# Fitting a nanobody to an isochorismatase-like protein

How can one binder suit a surface where charged and oily side chains lie close together? The target, an isochorismatase-like domain-containing protein from Hypocreales, presents a mostly helical site that mixes charged K74, D77 and R78 with the largely nonpolar Y26, M30, A82, P85 and M86.

Target sequence: MSSKTNTADAHPPAKTALLLLDYQNYIVNMINPPEVQSKVVDSVAALLKAAREASAPIFHCHIDFETEPVPTSKLTDRWESALKPMLASSPEQGQEWPTLTPPSTAAANEHTVTKRPGCVSAMKSKDILSLLRDKYEVESIVMCGLITSGALVSTAREAADLGFVTTVVEDGCWDYNSDAHRVVIDSVVPMTAWVASLEEALKIYKI

Starting nanobody: QVQLVESGGGLVQPGRSLRLSCAASGYDFDYYDQAWYRQAPGKQRELVASILNGGITGYADSVKGRFTISRDNGKNTVYLQMNSLKPEDTAVYYCNVIDLNYWGQGTQVTVSS

Folding the sequences together gives this model.
Amino acid sequence: MSSKTNTADAHPPAKTALLLLDYQNYIVNMINPPEVQSKVVDSVAALLKAAREASAPIFHCHIDFETEPVPTSKLTDRWESALKPMLASSPEQGQEWPTLTPPSTAAANEHTVTKRPGCVSAMKSKDILSLLRDKYEVESIVMCGLITSGALVSTAREAADLGFVTTVVEDGCWDYNSDAHRVVIDSVVPMTAWVASLEEALKIYKI
Amino acid sequence: QVQLVESGGGLVQPGRSLRLSCAASGYDFDYYDQAWYRQAPGKQRELVASILNGGITGYADSVKGRFTISRDNGKNTVYLQMNSLKPEDTAVYYCNVIDLNYWGQGTQVTVSS
Repeated sequence: MSSKTNTADAHPPAKTALLLLDYQNYIVNMINPPEVQSKVVDSVAALLKAAREASAPIFHCHIDFETEPVPTSKLTDRWESALKPMLASSPEQGQEWPTLTPPSTAAANEHTVTKRPGCVSAMKSKDILSLLRDKYEVESIVMCGLITSGALVSTAREAADLGFVTTVVEDGCWDYNSDAHRVVIDSVVPMTAWVASLEEALKIYKI
Repeated sequence: QVQLVESGGGLVQPGRSLRLSCAASGYDFDYYDQAWYRQAPGKQRELVASILNGGITGYADSVKGRFTISRDNGKNTVYLQMNSLKPEDTAVYYCNVIDLNYWGQGTQVTVSS
């Protein structure tokens, strides 16, 4: 009986949130070569378009660079030595990739939510759980994000633990460590969540 | 075993240039961010410049416009081009693999009139 409710297609698009994880400029700019970057970004854009057309709740999940990691976070060294100096020199690197940024005409159910540096899972974003559970009564989450071994896998496992049907769209995911990417997509995510191609994921949002 | 070996330091006159190199081995160089720090006598170690594994850079205000950090992933090497050197730049310069917390032994830069 539970197998009928544990797949994405068992839930209506209105209760199937799309989470886009950390498509901020400096992270997208790590993707190489350029044709891989274009393919990842175009896949995310296609998924975003489908979710908008289906009137699904959409969450652009970002790292909030106006805050700091907790002092006990291992990220504090990378924050102080790499990220802060980079952002001081090039603040636009902390902004979302332009073609993925919500237009001014975006619907009221398209949100940008933020987490403090050092939080890996997007489920730690401010207000995201109250929006998912209380406002939209979300039952299923479709997600993709950067990088696969970081925000993506942590968010997917936490979302599953929280009781959401969870689907990872692999075509929107990337990691600078290709071995880590492969292991996470093939072995780690499937333990608690579904993996879909872009083509399969677009069917989730068909009206 | 991780090794970071700085070179290129020396004694120079104000206004001159030096190029520091940091040769790295024992880890997957391409995957990690690199930084240059410096420590003057009696002072705390301070960040000079950093470079992300994707090539984007950051600088301390005191060196912005004068120093340039770069990396050559084919040679597992990080560089610091130091132009328009000032006496205040006198320090031991260290390279660092941020996420792995590895440090080189340092190279002395002395800027003296």

All structures and changes in binding here are computed, and none is confirmed by measurement. Numbering runs sequentially along each chain, with no antibody scheme. Each candidate edits the current lead, the best nanobody so far, and is compared with it.

## L52F and G58S

Q: In the binder's CDR2, L52 rests against target Y26, A82 and M86, while G58 grazes target P85, M86 and S89. What do L52F and G58S do to affinity?

A: They lower predicted affinity sharply, and no reliable binding pose emerges. Both add bulk, so either could cause crowding.

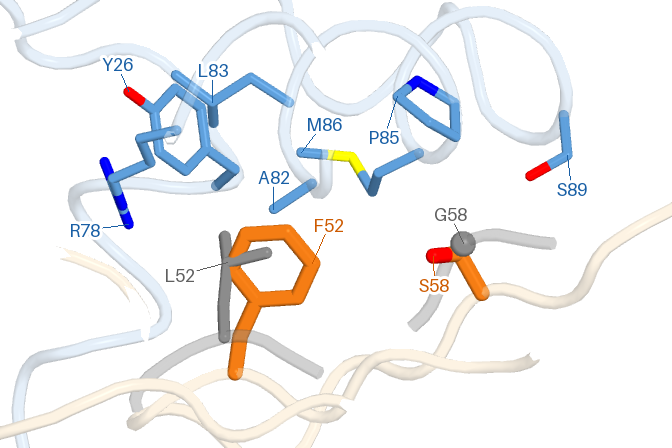
L52F and G58S near target Y26, A82, P85 and M86, with old side chains gray, new ones orange and target residues blue. Only one of the repeated predictions is pictured each time, with dashes for its possible hydrogen bonds; the text goes by what most predictions agree on, which may be fewer bonds.

## L52F

Q: Is L52F alone, replacing the leucine beside target Y26, A82 and M86, harmful or helpful to the complex?

A: Very harmful, by prediction. Again the binder cannot be placed with confidence, suggesting that a rigid ring does not fit the leucine's space.

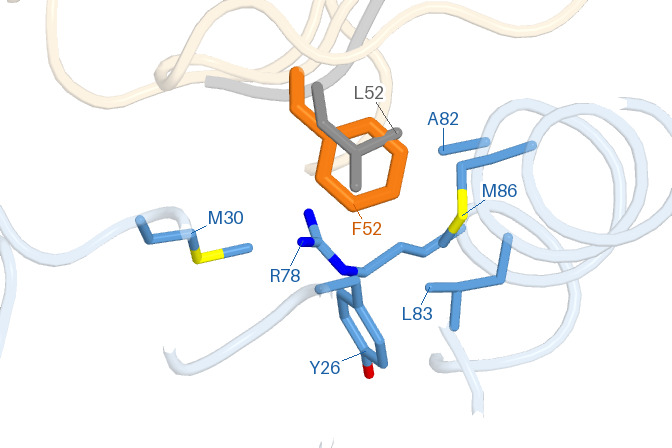
L52F amid target Y26, M30, A82 and M86.

## G54S and D99E

Q: Binder G54 in CDR2 skims target M30. In CDR3, D99 touches target R78 and hydrogen-bonds through its backbone to target K74. Is binding diminished with G54S and D99E?

A: No; predicted binding is enhanced, and this becomes the current lead. S54 settles against target M30, and E99 forms a salt bridge with target R78, plausibly through its longer reach. The K74 bond drops out, as does binder D33's contact with target A82. Neither edit can be credited alone.

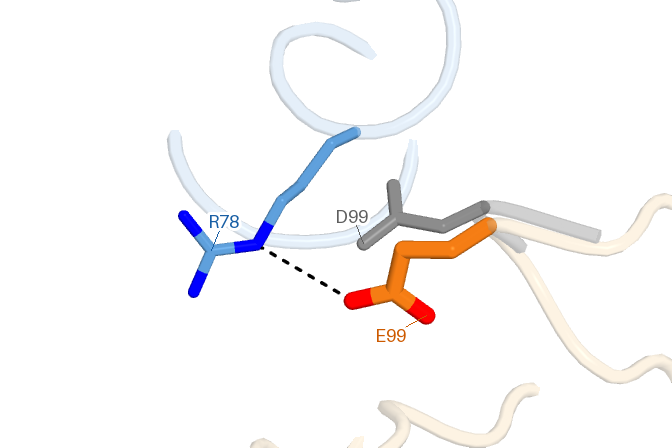
D99E beside target R78.

## G58E

Q: Binder G58 lies just within reach of target P85, M86 and S89. What does G58E do to affinity?

A: It greatly lowers predicted affinity, leaving no dependable pose. A long, charged side chain probably suits this close, largely nonpolar patch poorly.

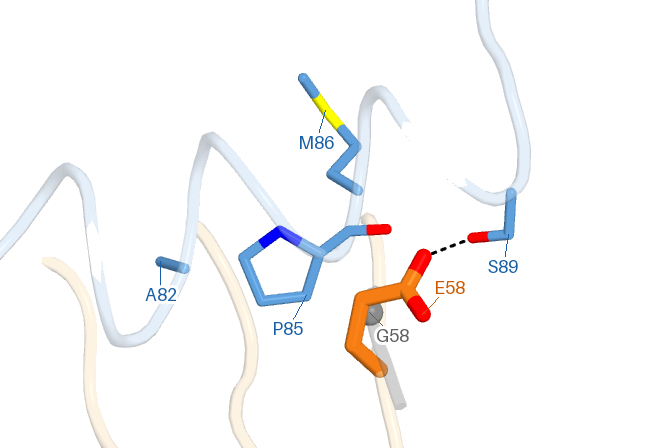
G58E near target P85, M86 and S89.

## D33N

Q: Binder D33 in CDR1 forms a salt bridge with target R78. Is D33N harmful or helpful?

A: Very harmful in the model, which finds no convincing complex. Asparagine keeps roughly the same shape but is neutral, so the charge appears to matter.

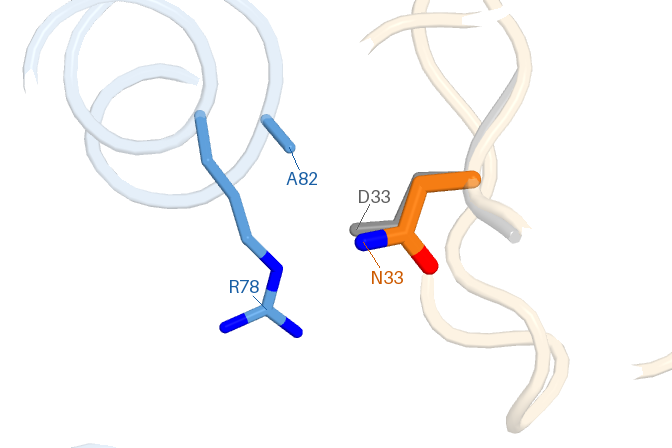
D33N laid onto the current lead's pose, with target R78 and A82.

## D33E

Q: D33E lengthens the acid that pairs with target R78. Is binding diminished?

A: Yes, predicted binding falls steeply, and the pose becomes uncertain. Charge alone seems insufficient: an extra methylene may misplace the carboxylate.

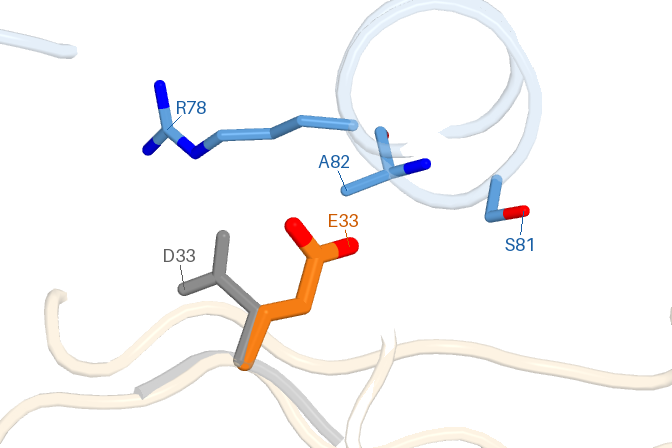
D33E laid onto the current lead's pose, with target R78 and A82.

## D33H

Q: D33H swaps the same partner of target R78 for an imidazole ring. What does it do to affinity?

A: It lowers predicted affinity drastically, with no trustworthy pose. Histidine is bulkier and mostly neutral. Together, the substitutions suggest that this position needs both aspartate's charge and its short reach.

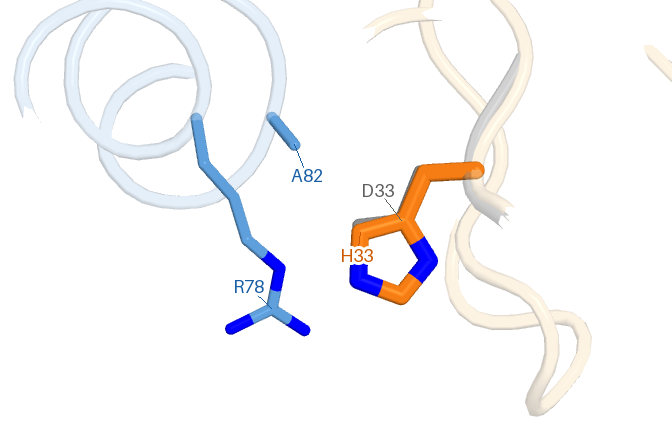
D33H laid onto the current lead's pose, with target R78 and A82.

## I56L

Q: Binder I56 in CDR2 nestles against target Y26, M86 and Q93. Is I56L harmful or helpful?

A: Helpful, by prediction, and it joins the current lead. Leucine touches the same residues, while binder D33 regains contact with target A82. Moving the branch point outward may improve the fit, though the contacts do not settle why.

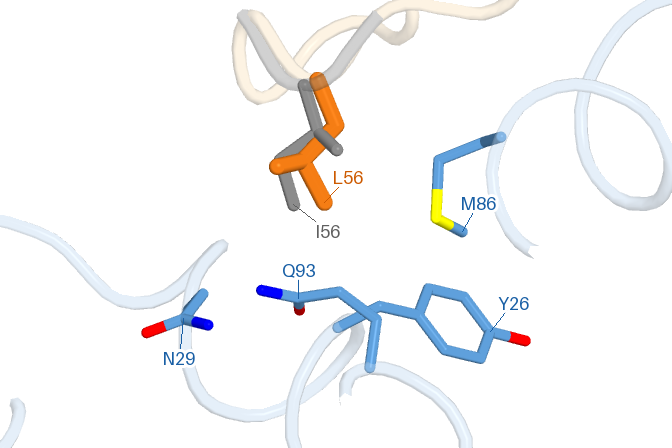
I56L among target Y26, M86 and Q93.

## D28T, N53P and S54N

Q: Binder D28 in CDR1 has no lasting target contact. In CDR2, N53 brushes target M30 and Y176, and S54 leans on that methionine. Is binding diminished with D28T, N53P and S54N?

A: No; modelled binding is enhanced, and all three enter the current lead. T28 stays clear of the target, P53 grazes target M30, and N54 keeps the M30 contact while hydrogen-bonding to the backbone of target Y26. Binder S50 gains contact with target A82, and binder L47 loses target P85. The new bond or a proline-stiffened loop could help, but their effects are not separated.

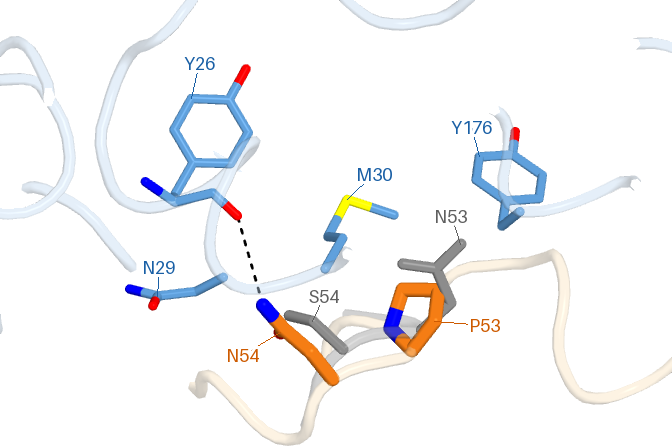
S54N and N53P near target Y26, M30 and Y176.

## Y31F, L56G and I98G

Q: Binder Y31 in CDR1 meets target Y176 and N177, L56 meets target Y26, M86 and Q93, and I98 in CDR3 meets target D77, R78 and S81. What do Y31F, L56G and I98G do to affinity?

A: They lower predicted affinity severely. F31 keeps its partners, but G56 only skims target M86 and G98 holds no steady contact. Binder L52 gains target Y26, yet two hydrogen bonds vanish: framework Y37 to target S81, and E99's backbone to target K74, which the current lead had recovered. Lost hydrophobic packing is the likely cost.

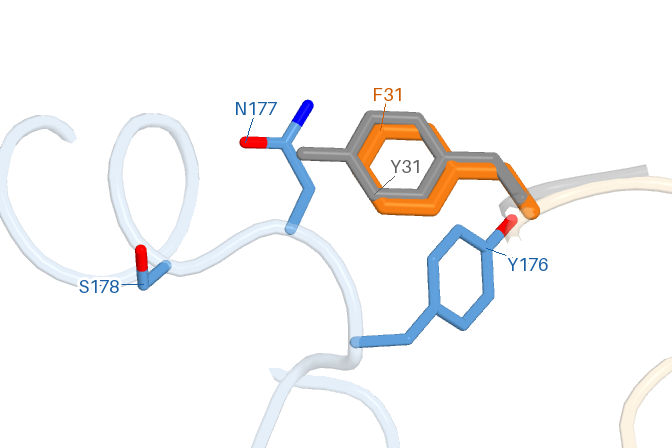
Y31F beside target Y176 and N177.

## P53G, T57N and I98A

Q: Binder P53 grazes target M30, T57 in CDR2 grazes target P85, M86 and S89, and I98 lies against target D77, R78 and S81. Are P53G, T57N and I98A together harmful or helpful?

A: Very harmful, by prediction. G53 loses its contact, N57 keeps the same faint ones, and A98 reaches only target D77. Binder L47 regains target P85, but Y37 again loses its bond to target S81. Shrinking I98 is a plausible cause, though a looser CDR2 may contribute.

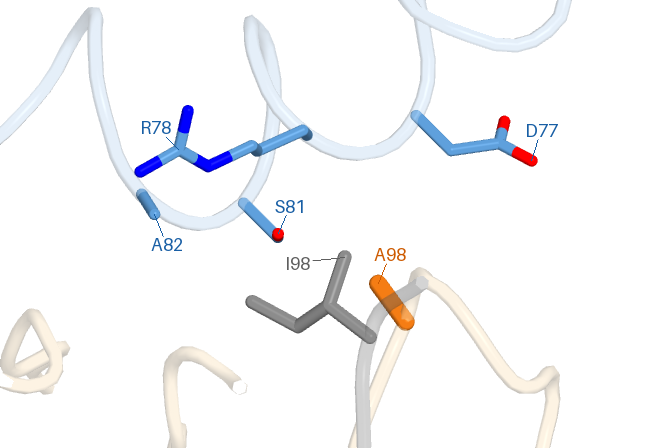
I98A near target D77, R78 and S81.

## T28D, Q34M and E99D

Q: Binder T28 and Q34 in CDR1 make no sustained target contact, while E99 bonds to target K74 and R78. Is binding diminished with T28D, Q34M and E99D?

A: No, predicted binding is about the same, and the current lead stays. D28 and M34 remain off the interface. D99 keeps both partners but loses the salt bridge, which therefore seems dispensable unless the other edits compensate.

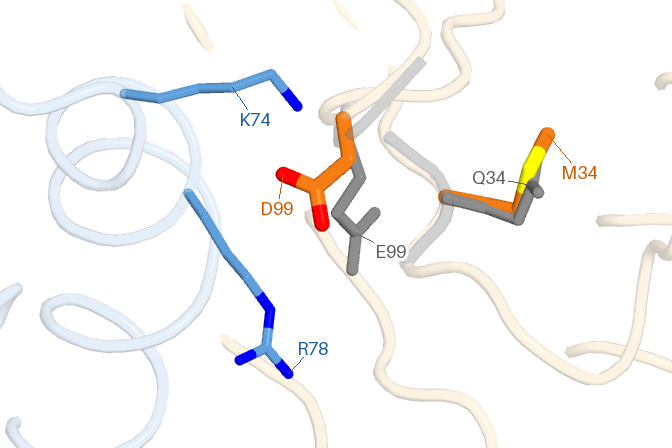
E99D and Q34M, with target K74 and R78.

## G58V

Q: Binder G58 lightly touches target P85 and M86. What does G58V do to affinity?

A: It lowers predicted affinity steeply, and no credible pose is found. Since nonpolar valine fares as badly as glutamate, the likelier problem is lack of room for a side chain.

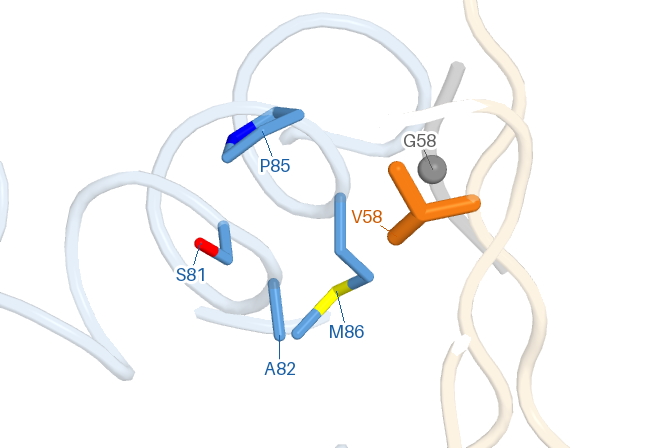
G58V near target A82, P85 and M86.

## S50T, N54W and L56G

Q: In CDR2, S50 bonds to target S81's backbone and touches target A82. Binder N54 engages target Y26 and M30, and L56 covers target Y26, M86 and Q93. Are S50T, N54W and L56G harmful or helpful?

A: Very harmful to the modelled complex. T50 and W54 keep their bonds to the target backbone, with T50 adding packing against target S81 and P85, and W54 against target Y26, N29 and Q93. However, G56 merely brushes target M86, and binder E99 loses its bond to target K74. The added contacts may not repay the missing leucine, though no edit is isolated.

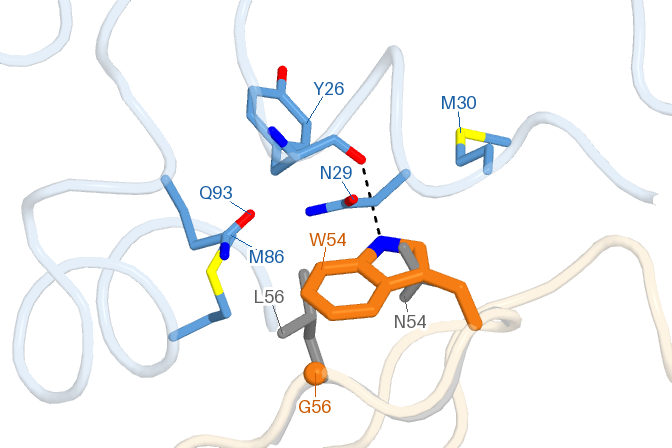
N54W and L56G among target Y26, N29, M30, M86 and Q93.

## L56I

Q: L56I restores isoleucine where leucine meets target Y26, M86 and Q93. Is binding diminished?

A: Yes, predicted binding is diminished. I56 misses target Q93 and binder L52 loses target A82, although N54 gains a bond to target N29's backbone. This agrees with the earlier I56L result: leucine's shape probably fits better.

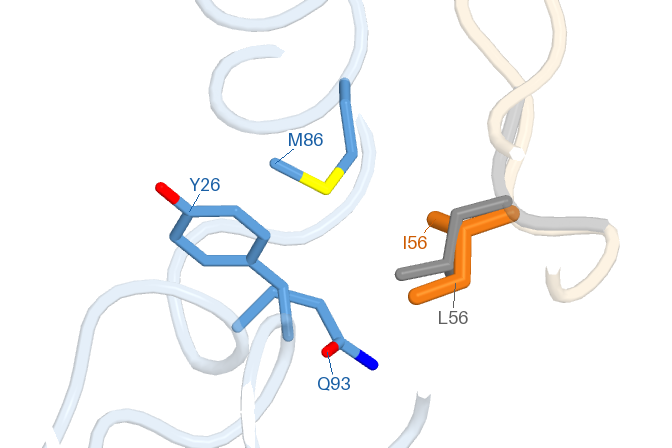
L56I beside target Y26, M86 and Q93.

## Y31F

Q: Binder Y31 lies against target Y176 and N177. What does Y31F alone do to affinity?

A: Nothing meaningful; predicted affinity holds steady, and the current lead stays. F31 keeps both contacts, and binder L47 regains target P85. The hydroxyl appears unnecessary, which points to the glycines as the cause of the earlier loss with Y31F, L56G and I98G.

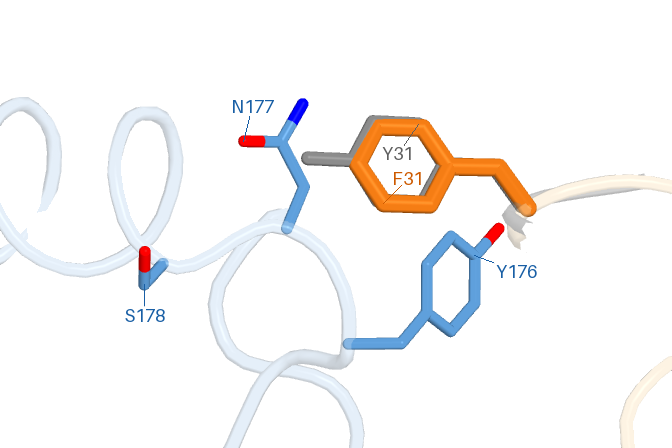
Y31F with target Y176, N177 and S178.

## T28D, N54G and E99D

Q: Binder T28 sits off the interface, N54 engages target Y26 and M30, and E99 engages target K74 and R78. Are T28D, N54G and E99D harmful or helpful?

A: Neither; they are predicted to be roughly neutral and are not carried forward. D28 and G54 have no stable contacts, and D99 retains only its backbone bond to target K74. The contacts do not explain this tolerance, which cautions against crediting N54 or E99 for the earlier gains.

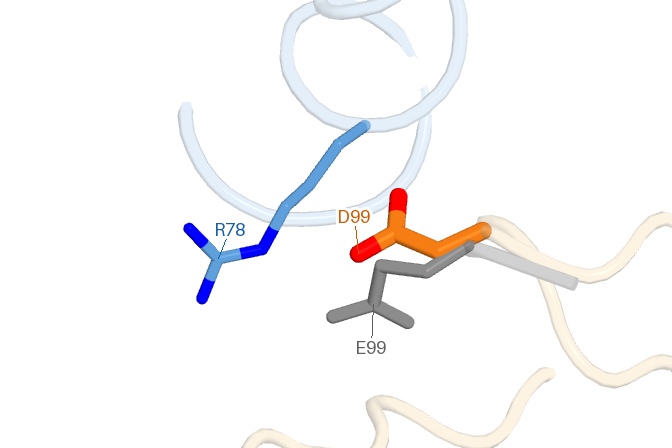
E99D next to target R78.

## The resulting design: D28T, N53P, G54N, I56L and D99E

The best design overall carries these five edits. It has a confidently modelled interface and is predicted to bind far better than the starting nanobody.

Final sequence: QVQLVESGGGLVQPGRSLRLSCAASGYTFDYYDQAWYRQAPGKQRELVASILPNGLTGYADSVKGRFTISRDNGKNTVYLQMNSLKPEDTAVYYCNVIELNYWGQGTQVTVSS

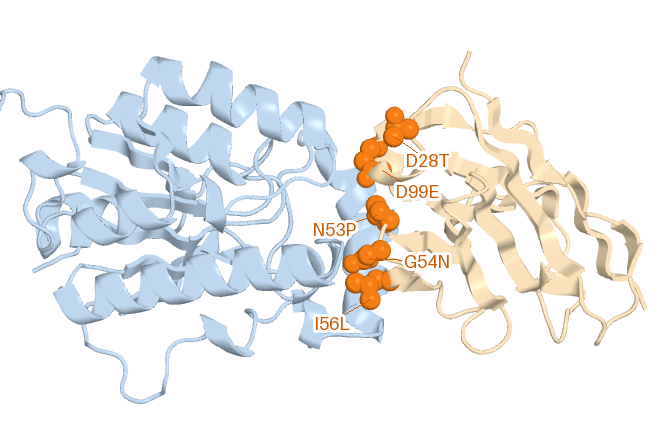
The final complex, with the target pale blue, the binder pale orange and side chains that differ from the start as orange spheres.

## What this target wants

The predictions favor aspartate at binder position 33, paired with target R78. They also favor aliphatic side chains: L52 against target A82, leucine over isoleucine at 56 against target Y26, M86 and Q93, and probably I98 across target D77, R78 and S81. Binder Y37 and S50 supply hydrogen bonds to target S81, and either tyrosine or phenylalanine serves at binder position 31. Binder positions 28, 54 and 99 look more forgiving.

The predictions disfavor replacing binder D33, putting phenylalanine at 52 or adding a side chain at G58. Judging from combined edits, cutting back L56 or I98 is also best avoided.